Researcher: What is the target, and where does the binder sit on it?

Modeller: It is the FAD assembly factor SdhE from Sphingomonadales. The site combines a helical surface with neighboring loops and the C-terminal tail. Every structure and outcome here is computed, with no experimental confirmation.

Researcher: The target sequence is: MNDNDSPAHRLARMKFRAWHRGTREADYMIGCFFDTRHAGWDAAALDWFERLLEEDDVDIMAWALGTQPVPAAFEGPEMDAMRRLDYVDIPR

The starting minibinder, 93 residues long, is: SLPGESPAEREARKAKLHKANNKVYEKRMKPLLKRRKKIAKKFAKKRAKLPGNGEGTPEGRALDREEAAELAEPGEQSREVFLDDLEIRRAID

Predicted structure:
């Protein structure tokens, strides 16, 4: 086991991935969601978010905005919270 | 809420409004996403011609600046479409 597998390094990696999606709107939706919510997440919610980070941003944003149905694999309280969109704060 | 509207009727009205707004969002966003993908593909090809995709080099940094310049207008338009959508959603709720 190396230091890159520690809980602190896992969180840092998730934060980096959340904020480096490649578009400003995806960065702020996914990044703001992580930053505002991760402190209240249990292990299952962290695992859920880590799986979400593997998906394409176009799909993630469509699920969160409700323009496409949420796949069964991502349904749950974390997706419900993400769909509230109250955490999104993009400077104009 | 409307006068005399039940909780179920309110949720049905909101769902109809969200569905209509989703169509507007997708229609505005789809061509912007296509343009951003085309730009990304062009610059991926340019980087592939450089050793190590140009990472850490002046040539790679020049391509990064060029790509950013080409993405600026469709990126600004995409942000506007996204923020308009959020405003409408918050107003429906």
């Amino acid at each position: 086991m190396n230091d890159n597998d520690s809980p602190a390094h896992r969180l840092a990696r998730m934060k980096f991935r959340a904020w480096h999606r490649g578009t400003r709107e995806a960065d702020y939706m996914i990044g703001c969601f992580f930053d505002t919510r991760h402190a209240g997440w249990d292990a299952a919610a962290l695992d859920w978010f880590e799986r979400l980070l593997e998906e394409d941003d176009v799909d993630i944003m469509a699920w969160a905005l409700g323009t496409q149905p949420v796949p069964a694999a991502f349904e749950g309280p974390e997706m419900d919270a993400m769909r509230r969109l109250d955490y999104v704060d993009i400077p104009r | 809420s409307l006068p005399g509207e039940s909780p179920a009727e309110r949720e049905a009205r909101k769902a109809k409004l969200h569905k209509a707004n989703n169509k507007v969002y997708e229609k505005r966003m789809k061509p912007l996403l296509k343009r951003r993908k085309k730009i990304a593909k062009k610059f991926a090809k340019k980087r592939a011609k450089l050793p190590g995709n140009g990472e850490g080099t002046p040539e790679g940094r020049a391509l990064d600046r060029e790509e950013a310049a080409e993405l600026a207008e469709p990126g600004e338009q995409s942000r506007e479409v996204f923020l308009d959508d959020l405003e409408i959603r918050r107003a429906i709720d």

How does the first round, L83->A in the binder's second helix, compare with that start?

Modeller: Predicted affinity is much higher, and this variant becomes the running best. Leucine rests against target I90 and R92. Alanine keeps the R92 contact and adds a backbone hydrogen bond to it, while binder R79 gains one to the backbone of target P91. The smaller side chain probably lets the tail settle closer.

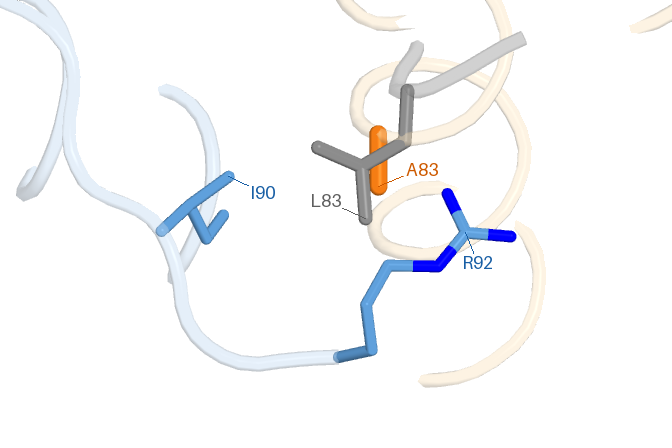
L83->A beside target I90 and R92, with the old side chain gray, the new one orange and target residues blue. Throughout, dashed lines are the polar contacts of just the one model drawn; the description keeps to bonds found in a majority of the models.

Researcher: With A83 carried forward, what about R90->L, near the end of that helix?

Modeller: Predicted binding is far weaker. Arginine hydrogen-bonds to the backbone of target L85 and V88, which leucine's side chain cannot do. The variant has no reliable placement, so blaming those bonds is an inference.

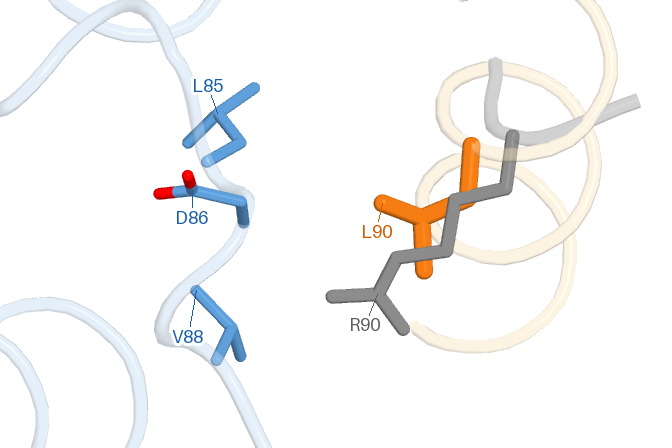
R90->L laid onto the earlier pose, with target L85, D86 and V88.

Researcher: And R36->N, in the binder's first helix?

Modeller: Computed binding goes down sharply. R36 forms a salt bridge with target E25, and asparagine presumably lacks both the charge and the reach to replace it. How the variant would dock is uncertain.

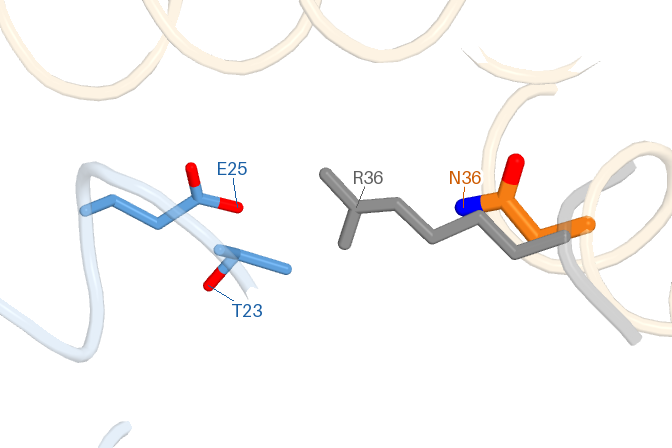
R36->N overlaid on the earlier pose, near target T23 and E25.

Researcher: What does Y25->G do in the same helix?

Modeller: The modelled interaction gets much weaker. The binder's tyrosine lies against target L65, and with glycine no dependable pose emerges. Glycine removes that nonpolar surface and also tends to loosen helices, so either effect could contribute.

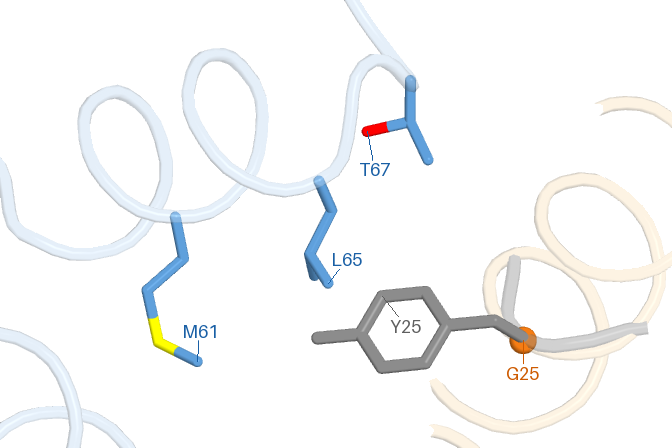
Y25->G on the earlier pose, with target M61, L65 and T67.

Researcher: How does R36->L fare?

Modeller: Predicted affinity is far lower. Leucine cannot make the salt bridge to target E25, and the binder's placement becomes doubtful. Since leucine suits helices well, poor helix formation is unlikely to explain both swaps here.

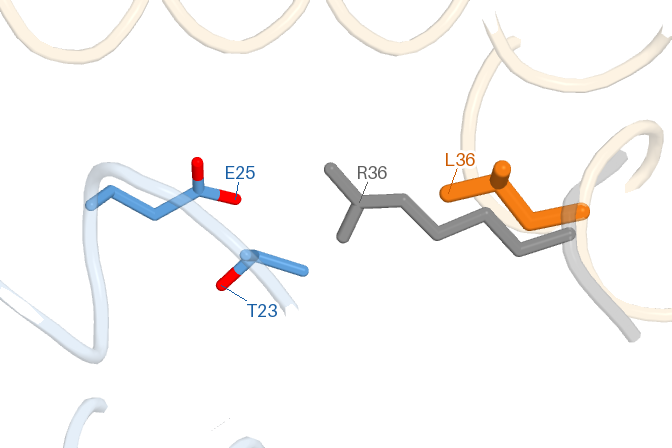
R36->L superimposed on the earlier pose, beside target T23 and E25.

Researcher: What about E26->D, also in the first helix?

Modeller: That swap is computed to be strongly unfavorable. Glutamate touches target T67, while the aspartate variant cannot be placed with confidence. The charge is unchanged, so shorter reach or weaker helix preference may matter, though that contact hardly explains so large an effect.

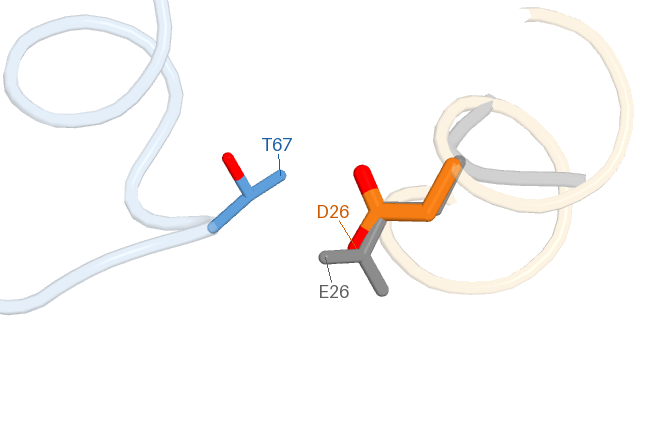
E26->D laid onto the earlier pose, next to target T67.

Researcher: And N22->H, one helical turn earlier?

Modeller: Predicted binding is much weaker. Asparagine also sits against target T67, and histidine leaves the docking unresolved. Its ring may fit poorly beside that loop.

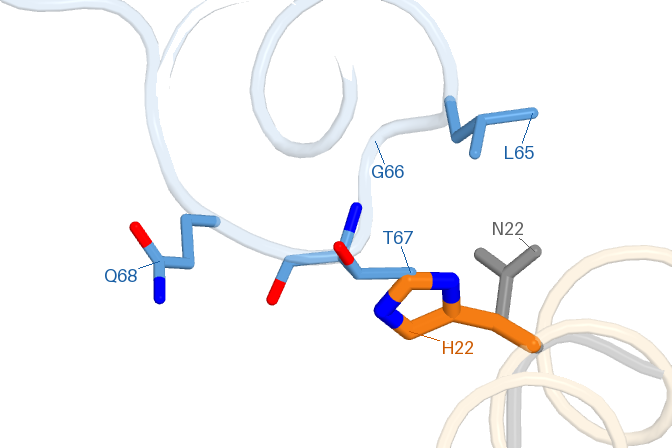
N22->H on the earlier pose, with target L65, G66, T67 and Q68.

Researcher: What happens with R36->T?

Modeller: Computed binding goes down steeply, again without a trustworthy pose. Asparagine, leucine and threonine differ in shape and polarity, but none offers target E25 a long, positively charged partner. That is the likeliest shared cause.

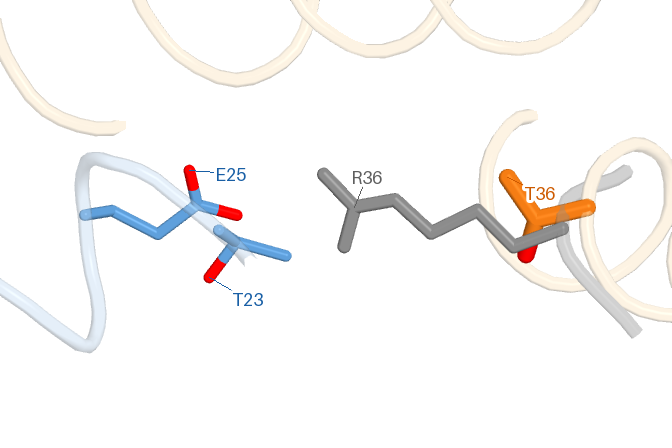
R36->T overlaid on the earlier pose, by target T23 and E25.

Researcher: In the binder's second helix, how does S78->D do?

Modeller: The modelled interaction gets far weaker. Serine hydrogen-bonds to target E25, whereas aspartate would bring a negative charge up to that acid. Repulsion is plausible, although the variant's position is uncertain.

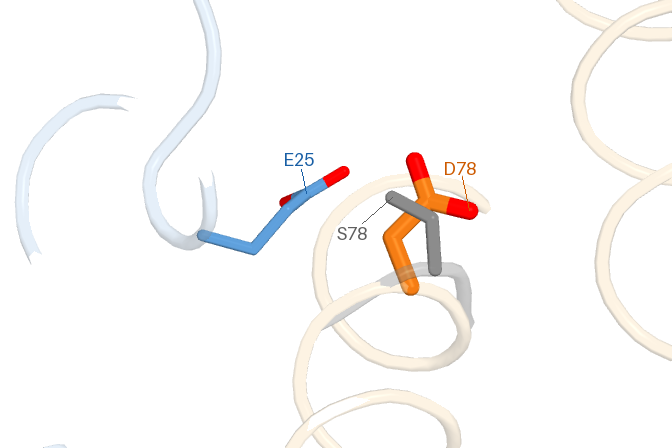
S78->D shown with target E25.

Researcher: And S78->E?

Modeller: Predicted affinity is again much lower, with no convincing placement. Like aspartate, glutamate replaces a hydrogen-bond donor with a charge matching target E25, and extra length apparently offers no escape.

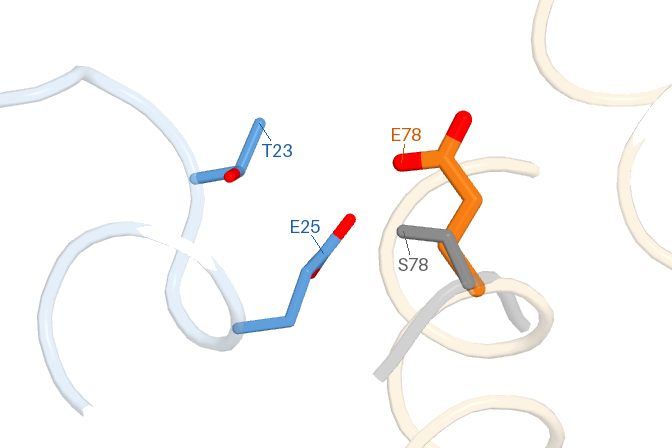
S78->E laid onto the earlier pose, near target T23 and E25.

Researcher: What does the round with E80->F show?

Modeller: Predicted binding is weaker. Binder E80, in the second helix, only grazes target R92. Phenylalanine finds no lasting contact, and the binder docks differently. An acid may suit the neighborhood of that arginine, but so faint a contact explains little.

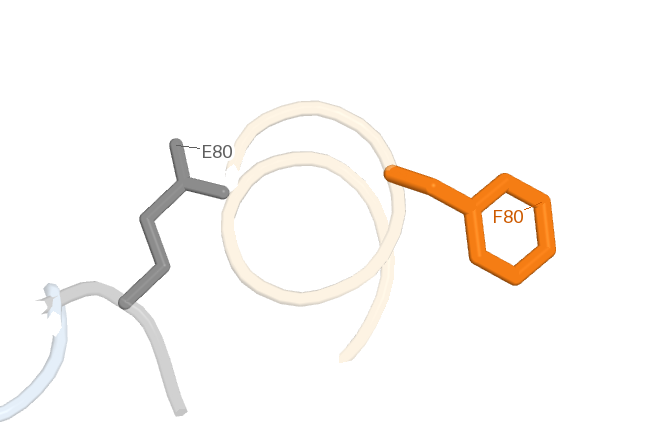
E80->F with the old binder laid onto the new pose and no target residue close enough to draw.

Researcher: What about its neighbor, R79->Y?

Modeller: Predicted affinity is higher, so Y79 joins A83 in the running best. Arginine contacts the target's tail but puts a positive charge close to target R24. Tyrosine nestles against target R24, E25, Y28 and I90, keeping the hydrogen bond to the P91 backbone while losing the one to R92. Binder E80 also gains a salt bridge with target R92, and binder L86 reaches target I90. The ring probably helps by relieving repulsion and broadening the packing.

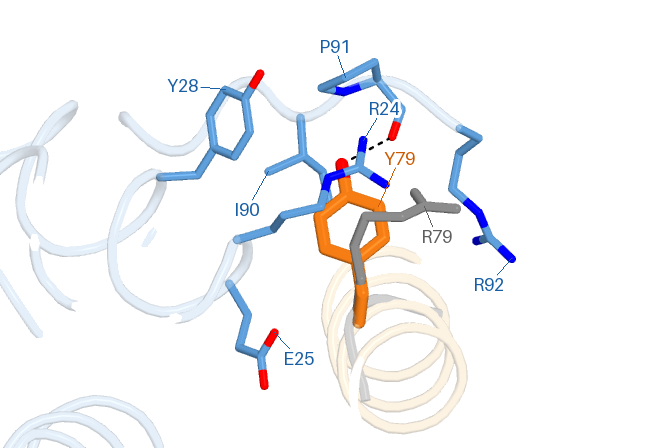
R79->Y among target R24, E25, Y28, I90, P91 and R92.

Researcher: On that background, how does R90->K compare?

Modeller: It is computed to be highly unfavorable. The hydrogen bonds to the backbone of target L85 and V88 disappear, lysine holds no consistent contact, and the pose changes. Positive charge alone seems insufficient without arginine's broad, multi-donor head.

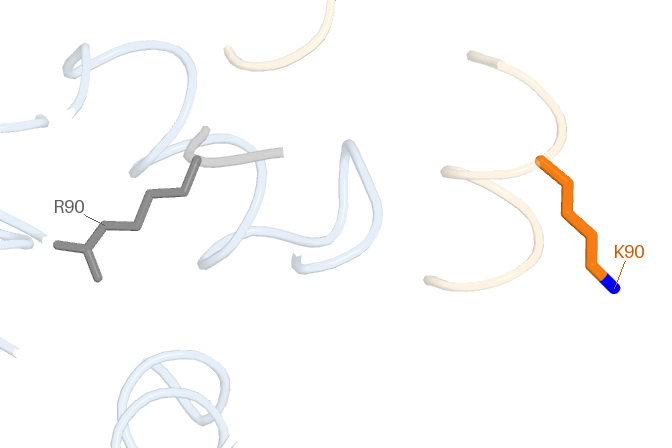
R90->K with the old binder overlaid on the new pose and no target residue within drawing range.

Researcher: And F82->W, in the second helix?

Modeller: Computed binding goes down. Phenylalanine fits among target E25, M29, M61, V88 and I90, and tryptophan trades I90 for Y28. Binder A83 also loses its backbone hydrogen bond to target R92, and binder L86 loses touch with target L85. The larger ring may nudge the tail out of place.

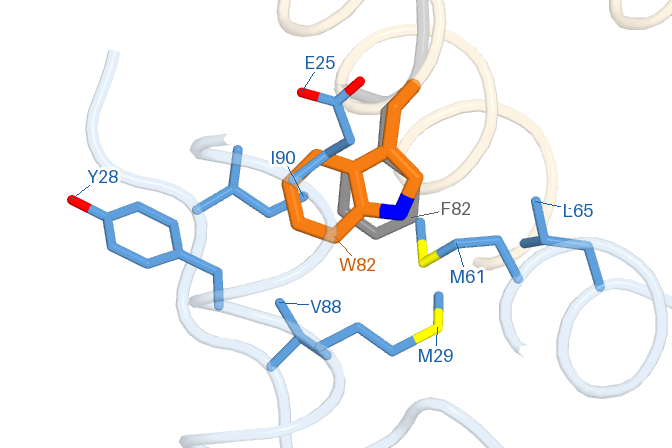
F82->W amid target E25, Y28, M29, M61, L65, V88 and I90.

Researcher: Back in the first helix, what does N22->L do?

Modeller: Predicted binding is far weaker. The binder adopts another pose, with leucine against target E25 where asparagine meets T67. Both histidine and leucine are bulkier, suggesting that a compact polar residue suits this spot, though the contacts do not establish why.

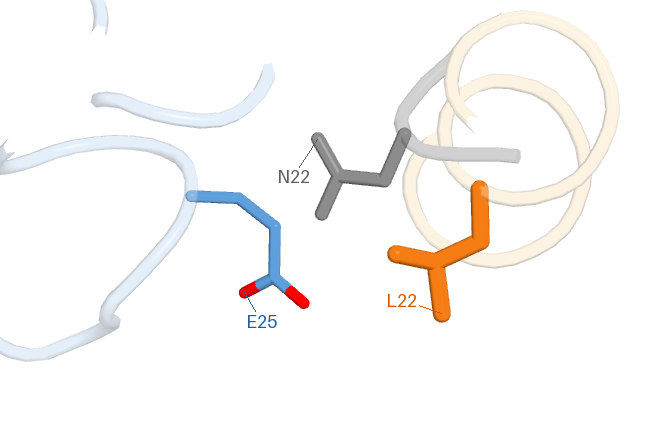
N22->L beside target E25, with the old binder laid onto the new pose.

Researcher: How about R90->Y?

Modeller: The modelled interaction gets much weaker. In place of arginine's bonds to target L85 and V88, tyrosine leans on target R24 in an altered pose. Like leucine and lysine, it apparently cannot reproduce that grip on the backbone.

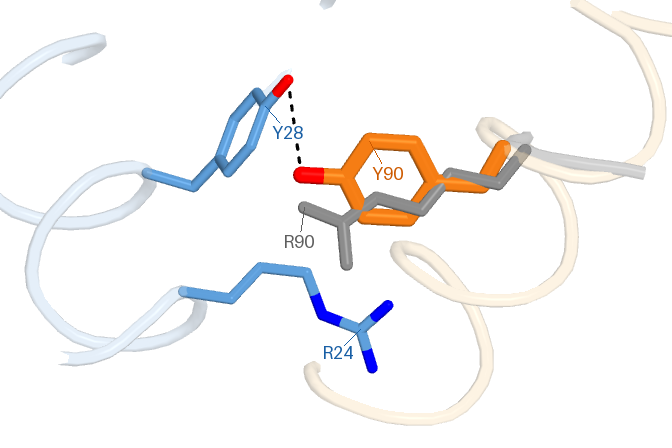
R90->Y near target R24 and Y28, with the old binder superimposed on the new pose.

Researcher: And the adjacent swap, R89->M?

Modeller: Predicted affinity is lower. Methionine keeps arginine's contact with target L85 but loses both the packing against L65 and the hydrogen bond to its backbone. Binder N22 gains a hydrogen bond to the backbone of target G66, seemingly too little to compensate.

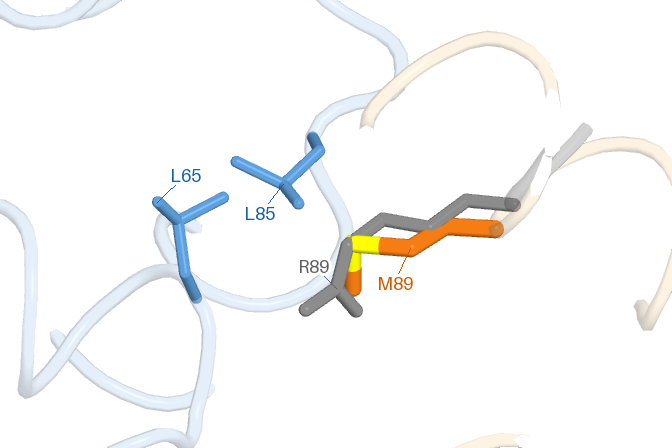
R89->M with target L65 and L85.

Researcher: What comes of E26->T, in the first helix?

Modeller: Computed binding is about unchanged, and the running best keeps E26. Glutamate rests on target T67, while threonine merely brushes it. Neither length nor negative charge therefore seems essential, so reach alone cannot account for the aspartate result, which remains unexplained.

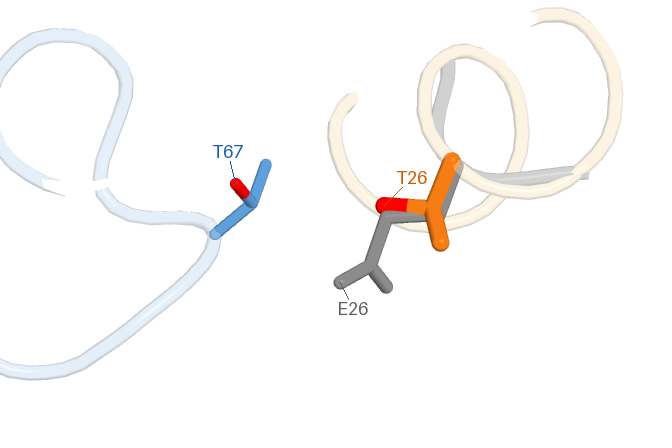
E26->T next to target T67.

Researcher: Which variant ranks highest overall?

Modeller: The one carrying L83->A and R79->Y. Its predicted binding is far stronger than the start's, and its interface is modelled with confidence.

Its sequence is: SLPGESPAEREARKAKLHKANNKVYEKRMKPLLKRRKKIAKKFAKKRAKLPGNGEGTPEGRALDREEAAELAEPGEQSYEVFADDLEIRRAID

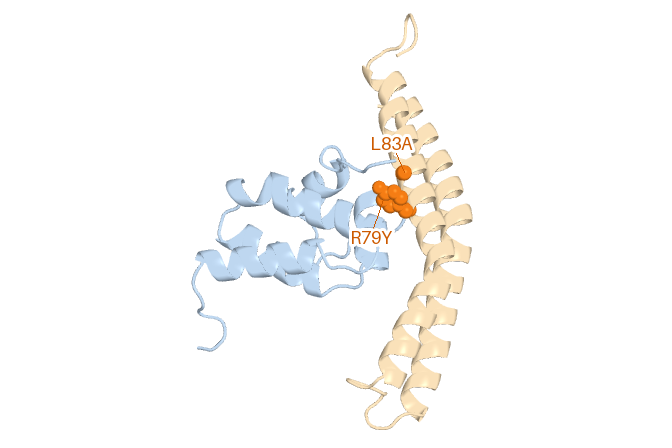
The whole final complex, with the target pale blue, the binder pale orange and the side chains changed by L83->A and R79->Y as orange spheres.

Researcher: So what does this target want from a binder?

Modeller: The predictions favor an interface carried mainly by the binder's second helix. They prefer tyrosine at 79 against target R24 and Y28, phenylalanine at 82 against M29 and M61, and a small alanine at 83 beside the tail. Binder L86 adds nonpolar packing, while arginines at 89 and 90 hydrogen-bond to the target's backbone. Binder E80, D84 and E87 form salt bridges with target R92, though the latter two are not tested by any swap.

Near target E25, the predictions favor serine at binder position 78 and arginine at 36, although the R36 salt bridge is not among the final design's contacts. In the first helix they also favor keeping Y25 against target L65 and N22 beside T67, with glutamate or threonine at 26.

They argue against acids at binder position 78, aspartate at 26, glycine at 25, extra bulk at 22, 82 or 83, and replacing the arginines at 36, 89 or 90, even with lysine in the case of 90.